Computed binding preferences of an antibody Fv on a bacterial protein-tyrosine-phosphatase

The target is a protein-tyrosine-phosphatase from Alphaproteobacteria, possibly one domain of the full protein; enzymes of this class remove phosphate from tyrosine side chains. Its sequence is: MPDDILVVCIANTCRSPMMDLLLQKALPQKNITSAGINANIDQPMNEYSAKLTAKLGIDCTGHKARQLTLQICQANQLIMVMEKCHIKDILSIDPTAKDKLVLVGKWQGDIEIMDPYGQNFEIYEKTFQLIKKAAFNWIKKLAIKS

The binder is an antibody Fv, and residues are numbered sequentially along each chain. The starting heavy-chain and light-chain sequences are: VH: QVQLQESGAEVMKPGASVKISCKATGYTIAKYFMEWMKQRPGGGLEYIGEIYLGFEEEYYNEKFKGKATFTADTSSNTAYMQLSSLTSEDSAVYYCARYRGAPDYWGQGTTLTVSS VL: DIELTQSPATLSVTPGDSVSLSCRASQSVENFFHWYQQKSHEPPRLLIKYVSTRESGIPSRFSGSGSGTDFTLSINSVETEDFGMYFCGQSYDEAYTFGGGTKLEIK

In silico complex, binder last:
Amino acid sequence: MPDDILVVCIANTCRSPMMDLLLQKALPQKNITSAGINANIDQPMNEYSAKLTAKLGIDCTGHKARQLTLQICQANQLIMVMEKCHIKDILSIDPTAKDKLVLVGKWQGDIEIMDPYGQNFEIYEKTFQLIKKAAFNWIKKLAIKS
Amino acid sequence: QVQLQESGAEVMKPGASVKISCKATGYTIAKYFMEWMKQRPGGGLEYIGEIYLGFEEEYYNEKFKGKATFTADTSSNTAYMQLSSLTSEDSAVYYCARYRGAPDYWGQGTTLTVSS
Amino acid sequence: DIELTQSPATLSVTPGDSVSLSCRASQSVENFFHWYQQKSHEPPRLLIKYVSTRESGIPSRFSGSGSGTDFTLSINSVETEDFGMYFCGQSYDEAYTFGGGTKLEIK
Repeated sequence: MPDDILVVCIANTCRSPMMDLLLQKALPQKNITSAGINANIDQPMNEYSAKLTAKLGIDCTGHKARQLTLQICQANQLIMVMEKCHIKDILSIDPTAKDKLVLVGKWQGDIEIMDPYGQNFEIYEKTFQLIKKAAFNWIKKLAIKS
Repeated sequence: QVQLQESGAEVMKPGASVKISCKATGYTIAKYFMEWMKQRPGGGLEYIGEIYLGFEEEYYNEKFKGKATFTADTSSNTAYMQLSSLTSEDSAVYYCARYRGAPDYWGQGTTLTVSS
Repeated sequence: DIELTQSPATLSVTPGDSVSLSCRASQSVENFFHWYQQKSHEPPRLLIKYVSTRESGIPSRFSGSGSGTDFTLSINSVETEDFGMYFCGQSYDEAYTFGGGTKLEIK
């Protein structure tokens, strides 16, 4: 099973930091990071996303959004994406990444996790529950030795 | 050394409820999934479900929704499974197991007999 | 649910024989496939996880192979402590399932 895992969304502020930090909490021996296809570079985690994630005792204050690059793609053995359309965008950055791209929602029937940006806290809560369930399922698959 | 100690055998009447405990030593239950399995005499193993305290999440196999309920007490490092509305079909040995990539440490089993 | 079919139901062997146990899944489980041993009056014990990875403390005479839907447990030179029940199990689906078991008994 992979030891270097990348979680990707668009801005790297709302969705991918939630998944990233949940996986880091549960799998401290793995190298789990996140990046954005079109990142709000150096911005902290979205305040609603951070509030929800912090309820599990997770420190969200260290997150800074970063731009996805070819080098970041190549450094990771598994790349998790929120939506199917993100696959095309990532392949435009790293055409060789096809076989390591998976949906965050793979184990929930290949569901897509939509961008909550610009919406109210209730939508962020629903997004967080989907991501938490995804992390719950992924931990079971990723708990093979490093 | 990791060990899971389950509560003792139970003899129950139909319609009752029972709570089986699973005390862990040698590790912290909050850091791992705890899974529960059922085994009838001469039968194979059935997966009931699991609890992960790190996300405060549980999964129940559809066959056991409404039958089984998982809880845990981190201060005593003990997981629990409650079985409700018991019938003779619930007579079995019940196991707890720690999950680390697979169920790697199993409790000794709790025999439940439901007799009318 | 993903059905696991074990064969044969019983293997009667003499210590020193080499044996293979089969397990077939009703759909691909990728590599989320495991083998367990259960001796009389004991809980199951994990032998092999993820098709071929032996659990710590499991003798090297046990090996696993296969992929997707067809899996094999091999025991090279059976020892007297190996007699008992063997189960396969999958963790691919949320609803984990197990095979019906193969009994390994002395001839």

Both the structures and the binding outcomes described here are computed inferences, not experimental observations.

The site lies mainly on a target helix where Phe136 and Ile139 sit among lysines 132, 133, 140 and 141. Leu22 and Ala26 on another helix, Leu56, and the loop residues Lys106 and Trp107 extend it. In the starting model, heavy-chain Phe55 covers Leu22, Ala135, Phe136 and Ile139, while heavy-chain Glu50 and Glu57 form salt bridges with Lys140 and Lys132. Light-chain Glu30 and Glu94 pair with Lys106 and Lys133, and light-chain Phe32 and Tyr92 lie against Trp107. Each step below is compared with the parent, the best design so far.

1. The first step combines heavy-chain G54L, Y99F and R100N. Gly54 only grazes target Lys25 and Leu56, Tyr99 packs on Lys140 and hydrogen-bonds to its backbone, and Arg100 lies at the margin near Ala143. The triple mutant scores above the parent and replaces it. Leu54 now packs on Lys25 and Ala26, and Phe99 keeps the packing but loses the hydrogen bond. The added nonpolar surface of Leu54 probably helps, though the three mutations are not separated.

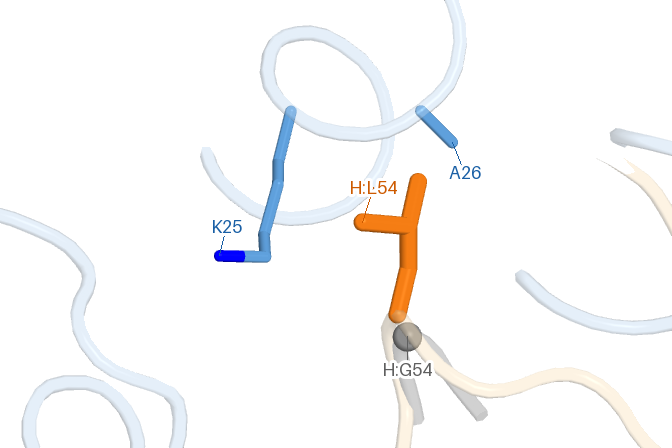
Heavy-chain G54L beside target Lys25 and Ala26, with the old side chain gray, the new one orange and target residues blue. Each close-up shows one of several predicted models, with close polar atoms joined by dashes; the text follows the consensus of the predictions, so the two can differ.

2. Heavy-chain F33W and F55I are joined by light-chain E30Q. Phe33 packs on target Phe136, Ile139 and Lys140; Phe55 reaches from Leu22 and Ala26 to Lys132, Ala135, Phe136 and Ile139; Glu30 pairs with Lys106. The combination is predicted to be strongly deleterious, and the parent stays. Trp33 keeps its predecessor's contacts, but Ile55 packs only on Leu22 and Phe136, and Gln30 makes no lasting contact. Neutral glutamine cannot form a salt bridge with lysine, which may contribute to the loss.

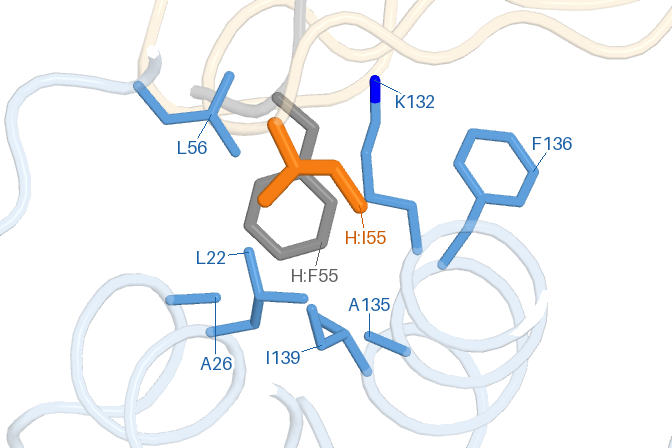
Heavy-chain F55I near target Leu22, Ala26, Leu56, Lys132, Ala135, Phe136 and Ile139.

3. This step pairs heavy-chain Y32F with light-chain F32I. Heavy-chain Tyr32 makes slight contact with target Lys145, whereas light-chain Phe32 packs on Trp107 and Lys141. The predicted effect is negative, so the parent is retained. Ile32 still packs on Lys141 but no longer on Trp107, and heavy-chain Phe32 has no stable partner. Losing an aromatic neighbor for Trp107 is a plausible cause.

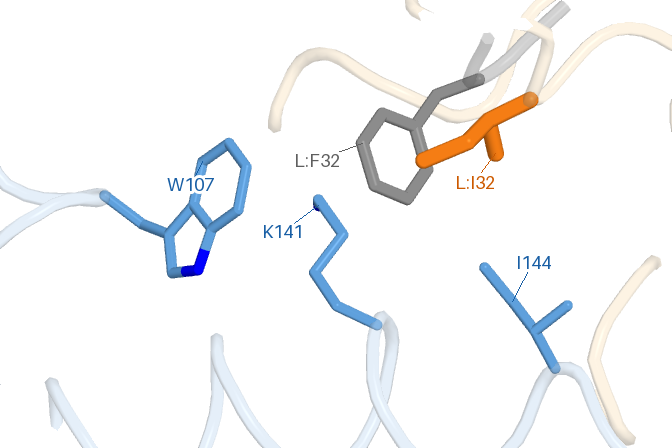
Light-chain F32I near target Trp107, Lys141 and Ile144.

4. Heavy-chain Y32F returns, now with light-chain F32H and Y92K. Light-chain Tyr92 packs on target Trp107, and its backbone hydrogen-bonds to Lys141; the other two parent residues are as in step 3. The triple mutant scores far below the parent, which is kept. The model gives no reliable placement for the new residues, so contacts cannot explain the result. One possible factor is charge, since Lys92 brings a positive group towards Lys141.

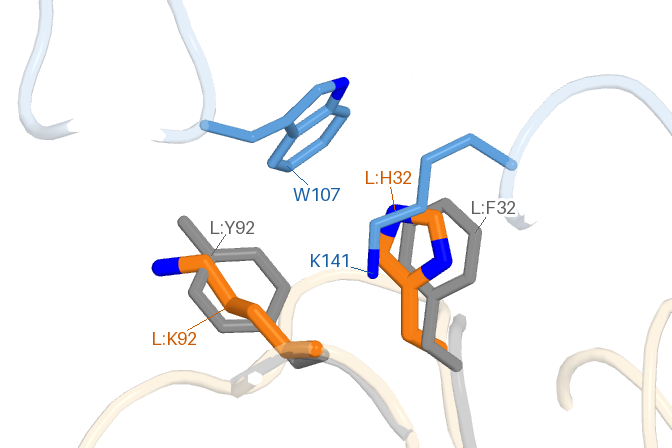
Light-chain F32H and Y92K near target Trp107 and Lys141.

5. Two light-chain mutations, E30Y and F32M, are made together. Glu30 forms the salt bridge with target Lys106, and Phe32 packs on Trp107 and Lys141. A large predicted loss follows, and the parent stands. Tyr30 finds no lasting partner, Met32 holds only Lys141, and the whole binding pose shifts. Removing the negative charge opposite Lys106 may matter, but the shift makes any single cause uncertain.

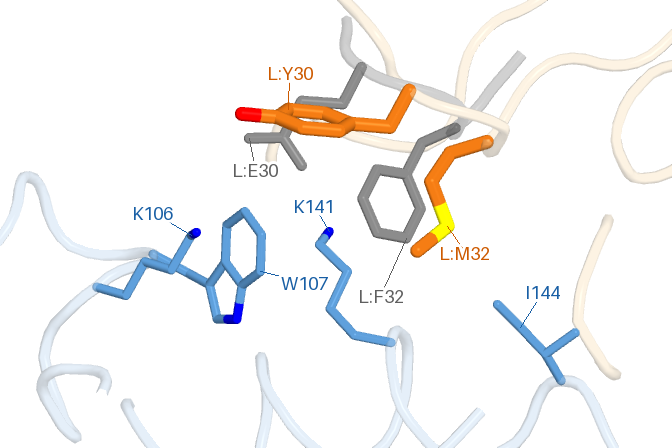
Light-chain F32M and E30Y near target Lys106, Trp107, Lys141 and Ile144.

6. Heavy-chain F55H is combined with light-chain Y50G and Y92W. Phe55 has its broad contact with the target's nonpolar patch, Tyr50 packs on Met1, and Tyr92 packs on Trp107. The set is predicted to be very harmful and is not carried forward. His55 hydrogen-bonds to the backbone of Leu22 but packs on little else, and Gly50 is left with marginal contact, while Trp92 preserves the contacts of Tyr92. Histidine is more polar than phenylalanine, which probably suits this patch less well.

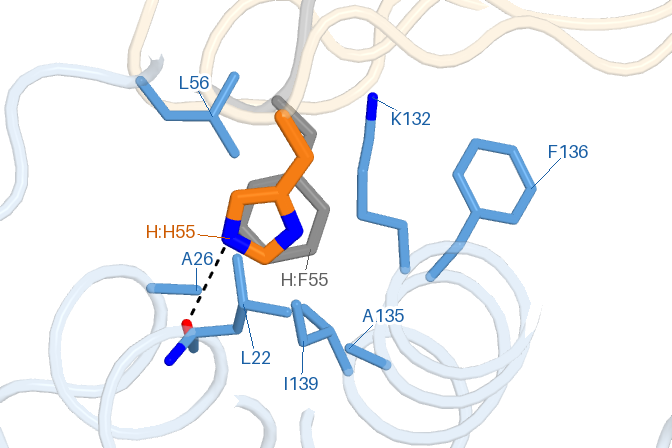
Heavy-chain F55H near target Leu22, Ala26, Leu56, Lys132, Ala135, Phe136 and Ile139.

7. Heavy-chain K31S and F55L form the next pair. Lys31 has no steady target contact, and Phe55 is again the residue spread over Leu22, Ala26, Lys132, Ala135, Phe136 and Ile139. The double mutant shows a predicted gain and becomes the parent. Leu55 packs on Leu22, Ala135 and Phe136, its backbone hydrogen-bonds to Lys132, and Ser31 touches Ile144 lightly. Leucine stays nonpolar, in keeping with its surroundings; removing Lys31 may also help on a lysine-rich surface, and the two effects cannot be divided.

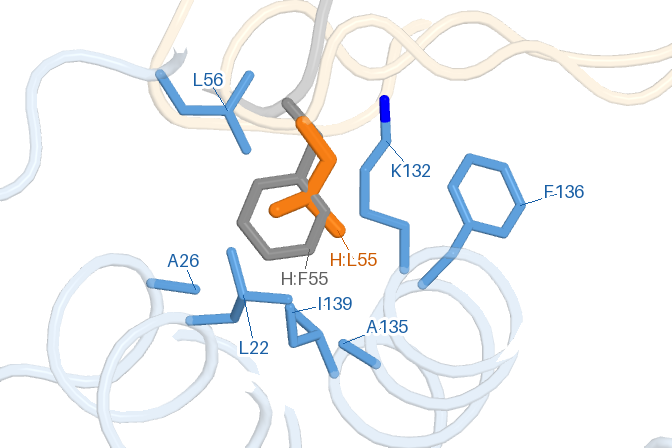
Heavy-chain F55L near target Leu22, Ala26, Leu56, Lys132, Ala135, Phe136 and Ile139.

8. Heavy-chain E50W accompanies light-chain S91W and Y92F. Glu50 packs on target Phe136 and Lys140 and forms a salt bridge with the latter; the backbones of Ser91 and Tyr92 both hydrogen-bond to Lys141. This variant scores below the parent, which remains in place. Trp50 keeps only Phe136, although heavy-chain Glu35 now pairs with Lys140. Trp91 adds packing and Phe92 changes little, but heavy-chain Leu55 loses Leu22 and Ala135. Exchanging an acid for a neutral ring beside Lys140 is a likely drawback.

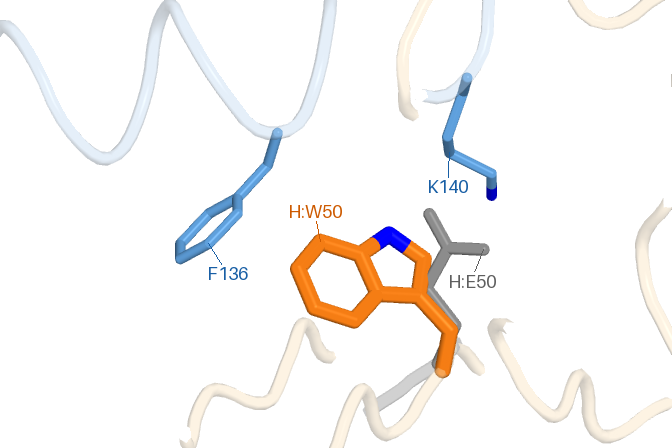
Heavy-chain E50W near target Phe136 and Lys140.

9. Heavy-chain G101S is tested with light-chain S91T and E94R. Gly101 skirts target Lys140 and Ala143, the Ser91 backbone hydrogen-bonds to Lys141, and Glu94 pairs with Lys133 and hydrogen-bonds to Asn137. The combination is predicted to be neutral, and the parent is unchanged. Arg94 gives up the salt bridge but packs on Phe136 and Asn137 and still hydrogen-bonds to Asn137. Heavy-chain Glu57 also gains a salt bridge with Lys133. These new contacts may offset the lost ones.

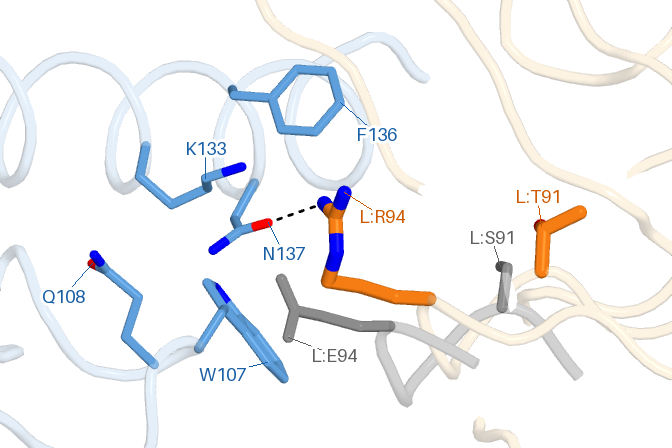
Light-chain E94R and S91T near target Trp107, Gln108, Lys133, Phe136 and Asn137.

10. Three heavy-chain mutations, F33P, Y52L and E58T, are introduced. Phe33 packs on target Phe136, Ile139 and Lys140, Tyr52 on Phe136 and Ile139, and Glu58 lies at the edge of Phe136. The predicted score is essentially level with the parent, which is retained. Pro33 has no lasting contact, and Leu52 keeps only Phe136. The contacts lost do not explain why the score holds.

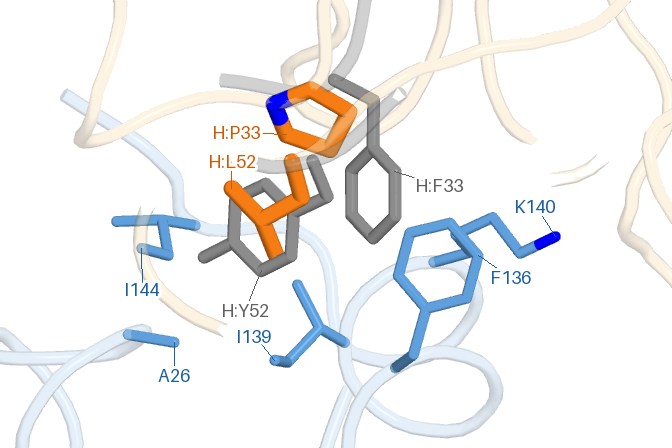
Heavy-chain Y52L and F33P near target Ala26, Phe136, Ile139, Lys140 and Ile144.

11. Heavy-chain F33P recurs with heavy-chain P103M and light-chain N31K. Phe33 has the packing described in step 10, while neither Pro103 nor Asn31 has a steady target contact. The predicted effect is positive, and this design becomes the parent. Pro33 keeps Phe136 alone, Met103 remains without a partner, and Lys31 packs on Met1. The backbone of heavy-chain Glu56 also gains a hydrogen bond to Lys132. The new Met1 contact may contribute, but the mutations are not tested separately.

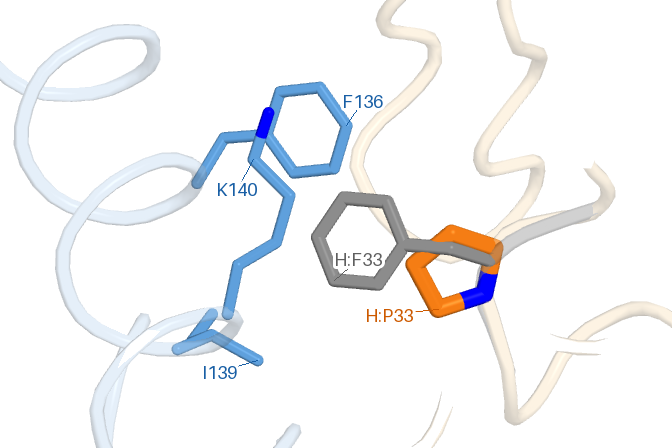
Heavy-chain F33P near target Phe136, Ile139 and Lys140.

12. Heavy-chain Y32V is paired with light-chain F32W. Heavy-chain Tyr32 brushes target Lys145, and light-chain Phe32 packs on Trp107 and Lys141. The pair is predicted to be deleterious, and the parent stays. Trp32 retains both partners, yet neighboring light-chain Glu30 loses its salt bridge with Lys106. That lost charge pairing may outweigh the packing that Trp32 preserves.

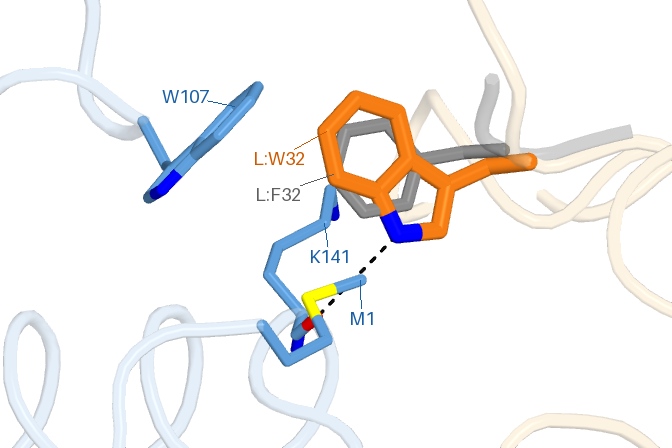
Light-chain F32W near target Met1, Trp107 and Lys141.

13. Heavy-chain E56Q, N100F and G101Y are made together. Glu56 packs on target Leu56, and its backbone hydrogen-bonds to Lys132; Asn100 and Gly101 make only slight contact around Ala143. The result falls far below the parent, which is not replaced. Gln56 preserves both contacts, Phe100 packs on Ala143, and Tyr101 packs on Ala143 and Ile144 and hydrogen-bonds to the backbones of Ala143 and Lys145. The interface gains contacts overall, so they do not account for the predicted loss.

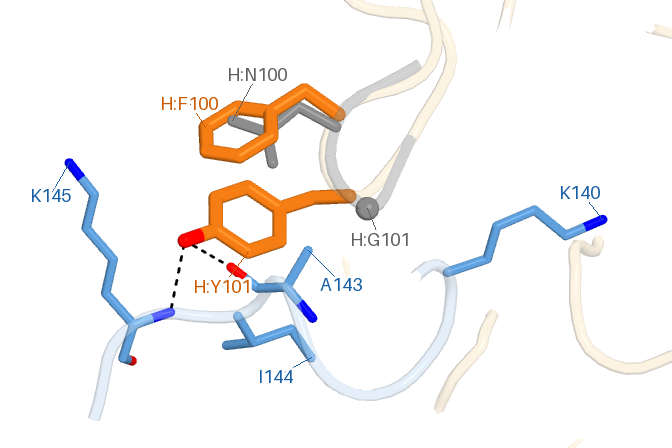
Heavy-chain G101Y and N100F near target Lys140, Ala143, Ile144 and Lys145.

14. Heavy-chain Y32H, Y52R and N100G make up this step. Tyr52 packs on target Phe136 and Ile139, while Tyr32 and Asn100 lie lightly against Lys145 and Ala143. The triple mutant is predicted to be severely harmful, and the parent is kept. No trustworthy arrangement emerges for the new side chains. Arg52 would add positive charge to a site already rich in lysine, which is a possible reason.

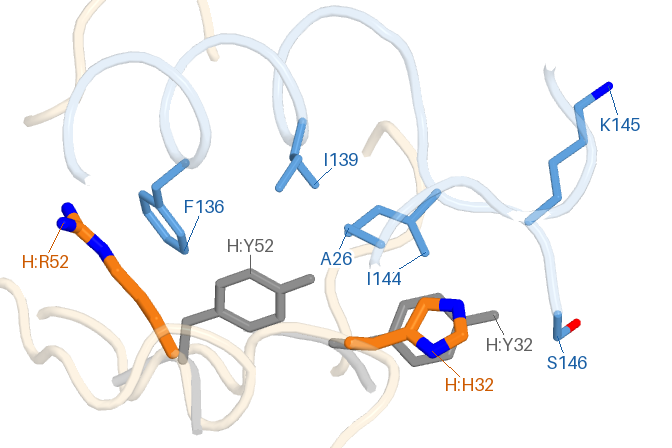
Heavy-chain Y52R and Y32H near target Ala26, Phe136, Ile139, Ile144, Lys145 and Ser146.

15. Heavy-chain P33N and L55Y are combined. Pro33 packs on target Phe136; Leu55 packs on Leu22, Ala135, Phe136 and Ile139, and its backbone hydrogen-bonds to Lys132. A large predicted loss results, and the parent stands. Asn33 contacts Lys140 instead. Tyr55 gains a hydrogen bond to the backbone of Leu22 but loses Ala135 and Phe136, and heavy-chain Glu56 loses its contacts with Leu56 and Lys132. The more polar tyrosine may suit this nonpolar patch less well than leucine.

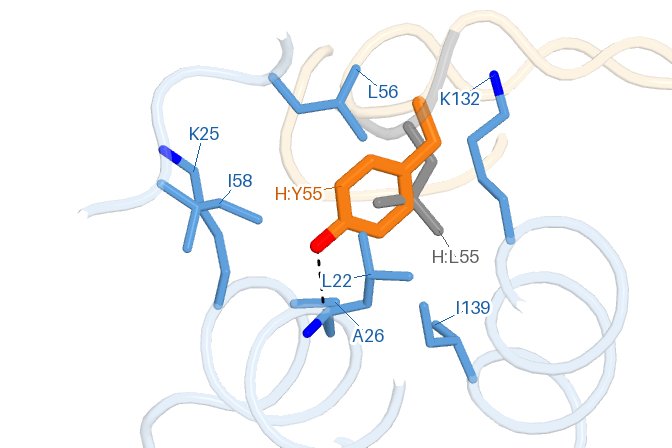
Heavy-chain L55Y near target Leu22, Lys25, Ala26, Leu56, Ile58, Lys132 and Ile139.

16. Heavy-chain E50T and Y52W are changed at once. Glu50 packs on target Phe136 and Lys140 and holds Lys140 by a salt bridge, and Tyr52 packs on Phe136 and Ile139. The pair scores far below the parent and is set aside. Trp52 reaches further, to Ala26 and Ile144, but Thr50 has only a hydrogen bond to Lys140, and light-chain Glu30 loses Lys106. Weaker charge complementarity is the likelier explanation, since packing increases at position 52.

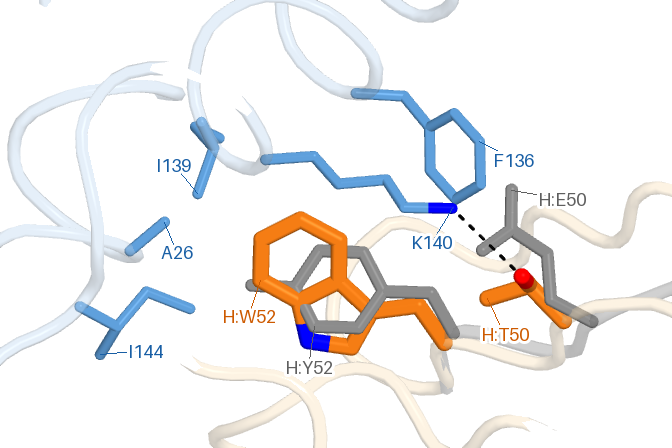
Heavy-chain Y52W and E50T near target Ala26, Phe136, Ile139, Lys140 and Ile144.

17. Heavy-chain L55R and E56S are joined by light-chain F32L. Leu55 sits on the nonpolar patch, Glu56 packs on target Leu56 with its backbone bonded to Lys132, and Phe32 packs on Trp107 and Lys141. The predicted effect is strongly negative, and the parent is retained. The model finds no dependable position for the replacements. Arg55 would place a positive charge near Lys132, which may be unfavorable.

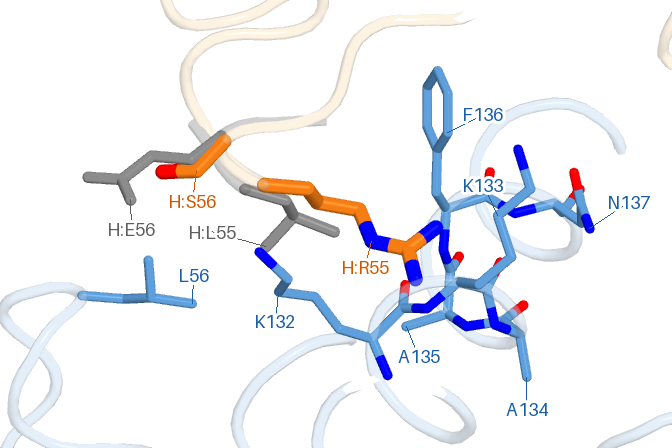
Heavy-chain L55R and E56S, laid onto the earlier design's pose, near target Lys132, Lys133, Ala135, Phe136 and Asn137.

The best design overall is the one from step 11, with a large predicted gain over the start. Its heavy-chain and light-chain sequences are: VH: QVQLQESGAEVMKPGASVKISCKATGYTIASYPMEWMKQRPGGGLEYIGEIYLLLEEEYYNEKFKGKATFTADTSSNTAYMQLSSLTSEDSAVYYCARFNGAMDYWGQGTTLTVSS VL: DIELTQSPATLSVTPGDSVSLSCRASQSVEKFFHWYQQKSHEPPRLLIKYVSTRESGIPSRFSGSGSGTDFTLSINSVETEDFGMYFCGQSYDEAYTFGGGTKLEIK

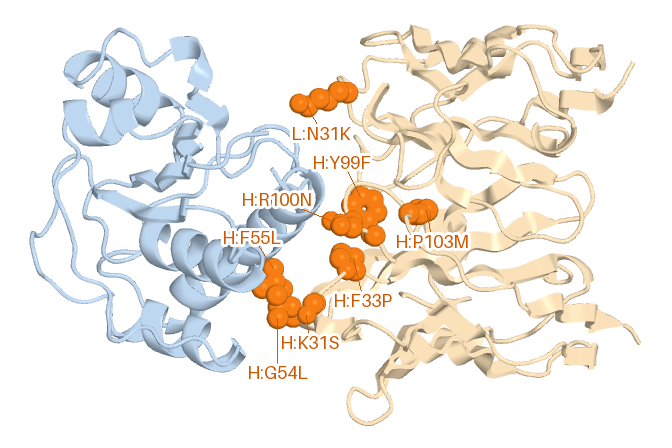
The whole final complex, with the target pale blue, the binder pale orange and the side chains that differ from the start as orange spheres.

Taken together, the predictions favor a binder that covers the target's nonpolar patch and answers its lysines with acids. At heavy-chain position 55, leucine is the preferred side chain over Leu22, Ala135, Phe136 and Ile139. Isoleucine, histidine, tyrosine and arginine all appear in strongly losing combinations, so nonpolar character alone may not be enough. Leu54 extends the cover to Lys25 and Ala26. Position 33 tolerates proline, whereas tryptophan and asparagine occur only in losing sets. At position 52, tyrosine or leucine is acceptable, and arginine and tryptophan are doubtful.

For charge, the predictions favor keeping heavy-chain Glu50 opposite Lys140 and light-chain Glu30 opposite Lys106, since every replacement of either falls in a losing step. Heavy-chain Glu57, never mutated, pairs with Lys132. Light-chain Glu94 is less strict, as arginine there is neutral in company. Light-chain Phe32 is best left as it is: five replacements, including tryptophan, all accompany losses. Light-chain position 92 favors an aromatic residue in contact with Trp107, with tyrosine the safest choice and lysine best avoided. Bulk at heavy-chain positions 100 and 101 is also a risk, even when it adds contacts. Nearly all these mutations are tested in combination, so each preference is a guide rather than an isolated effect.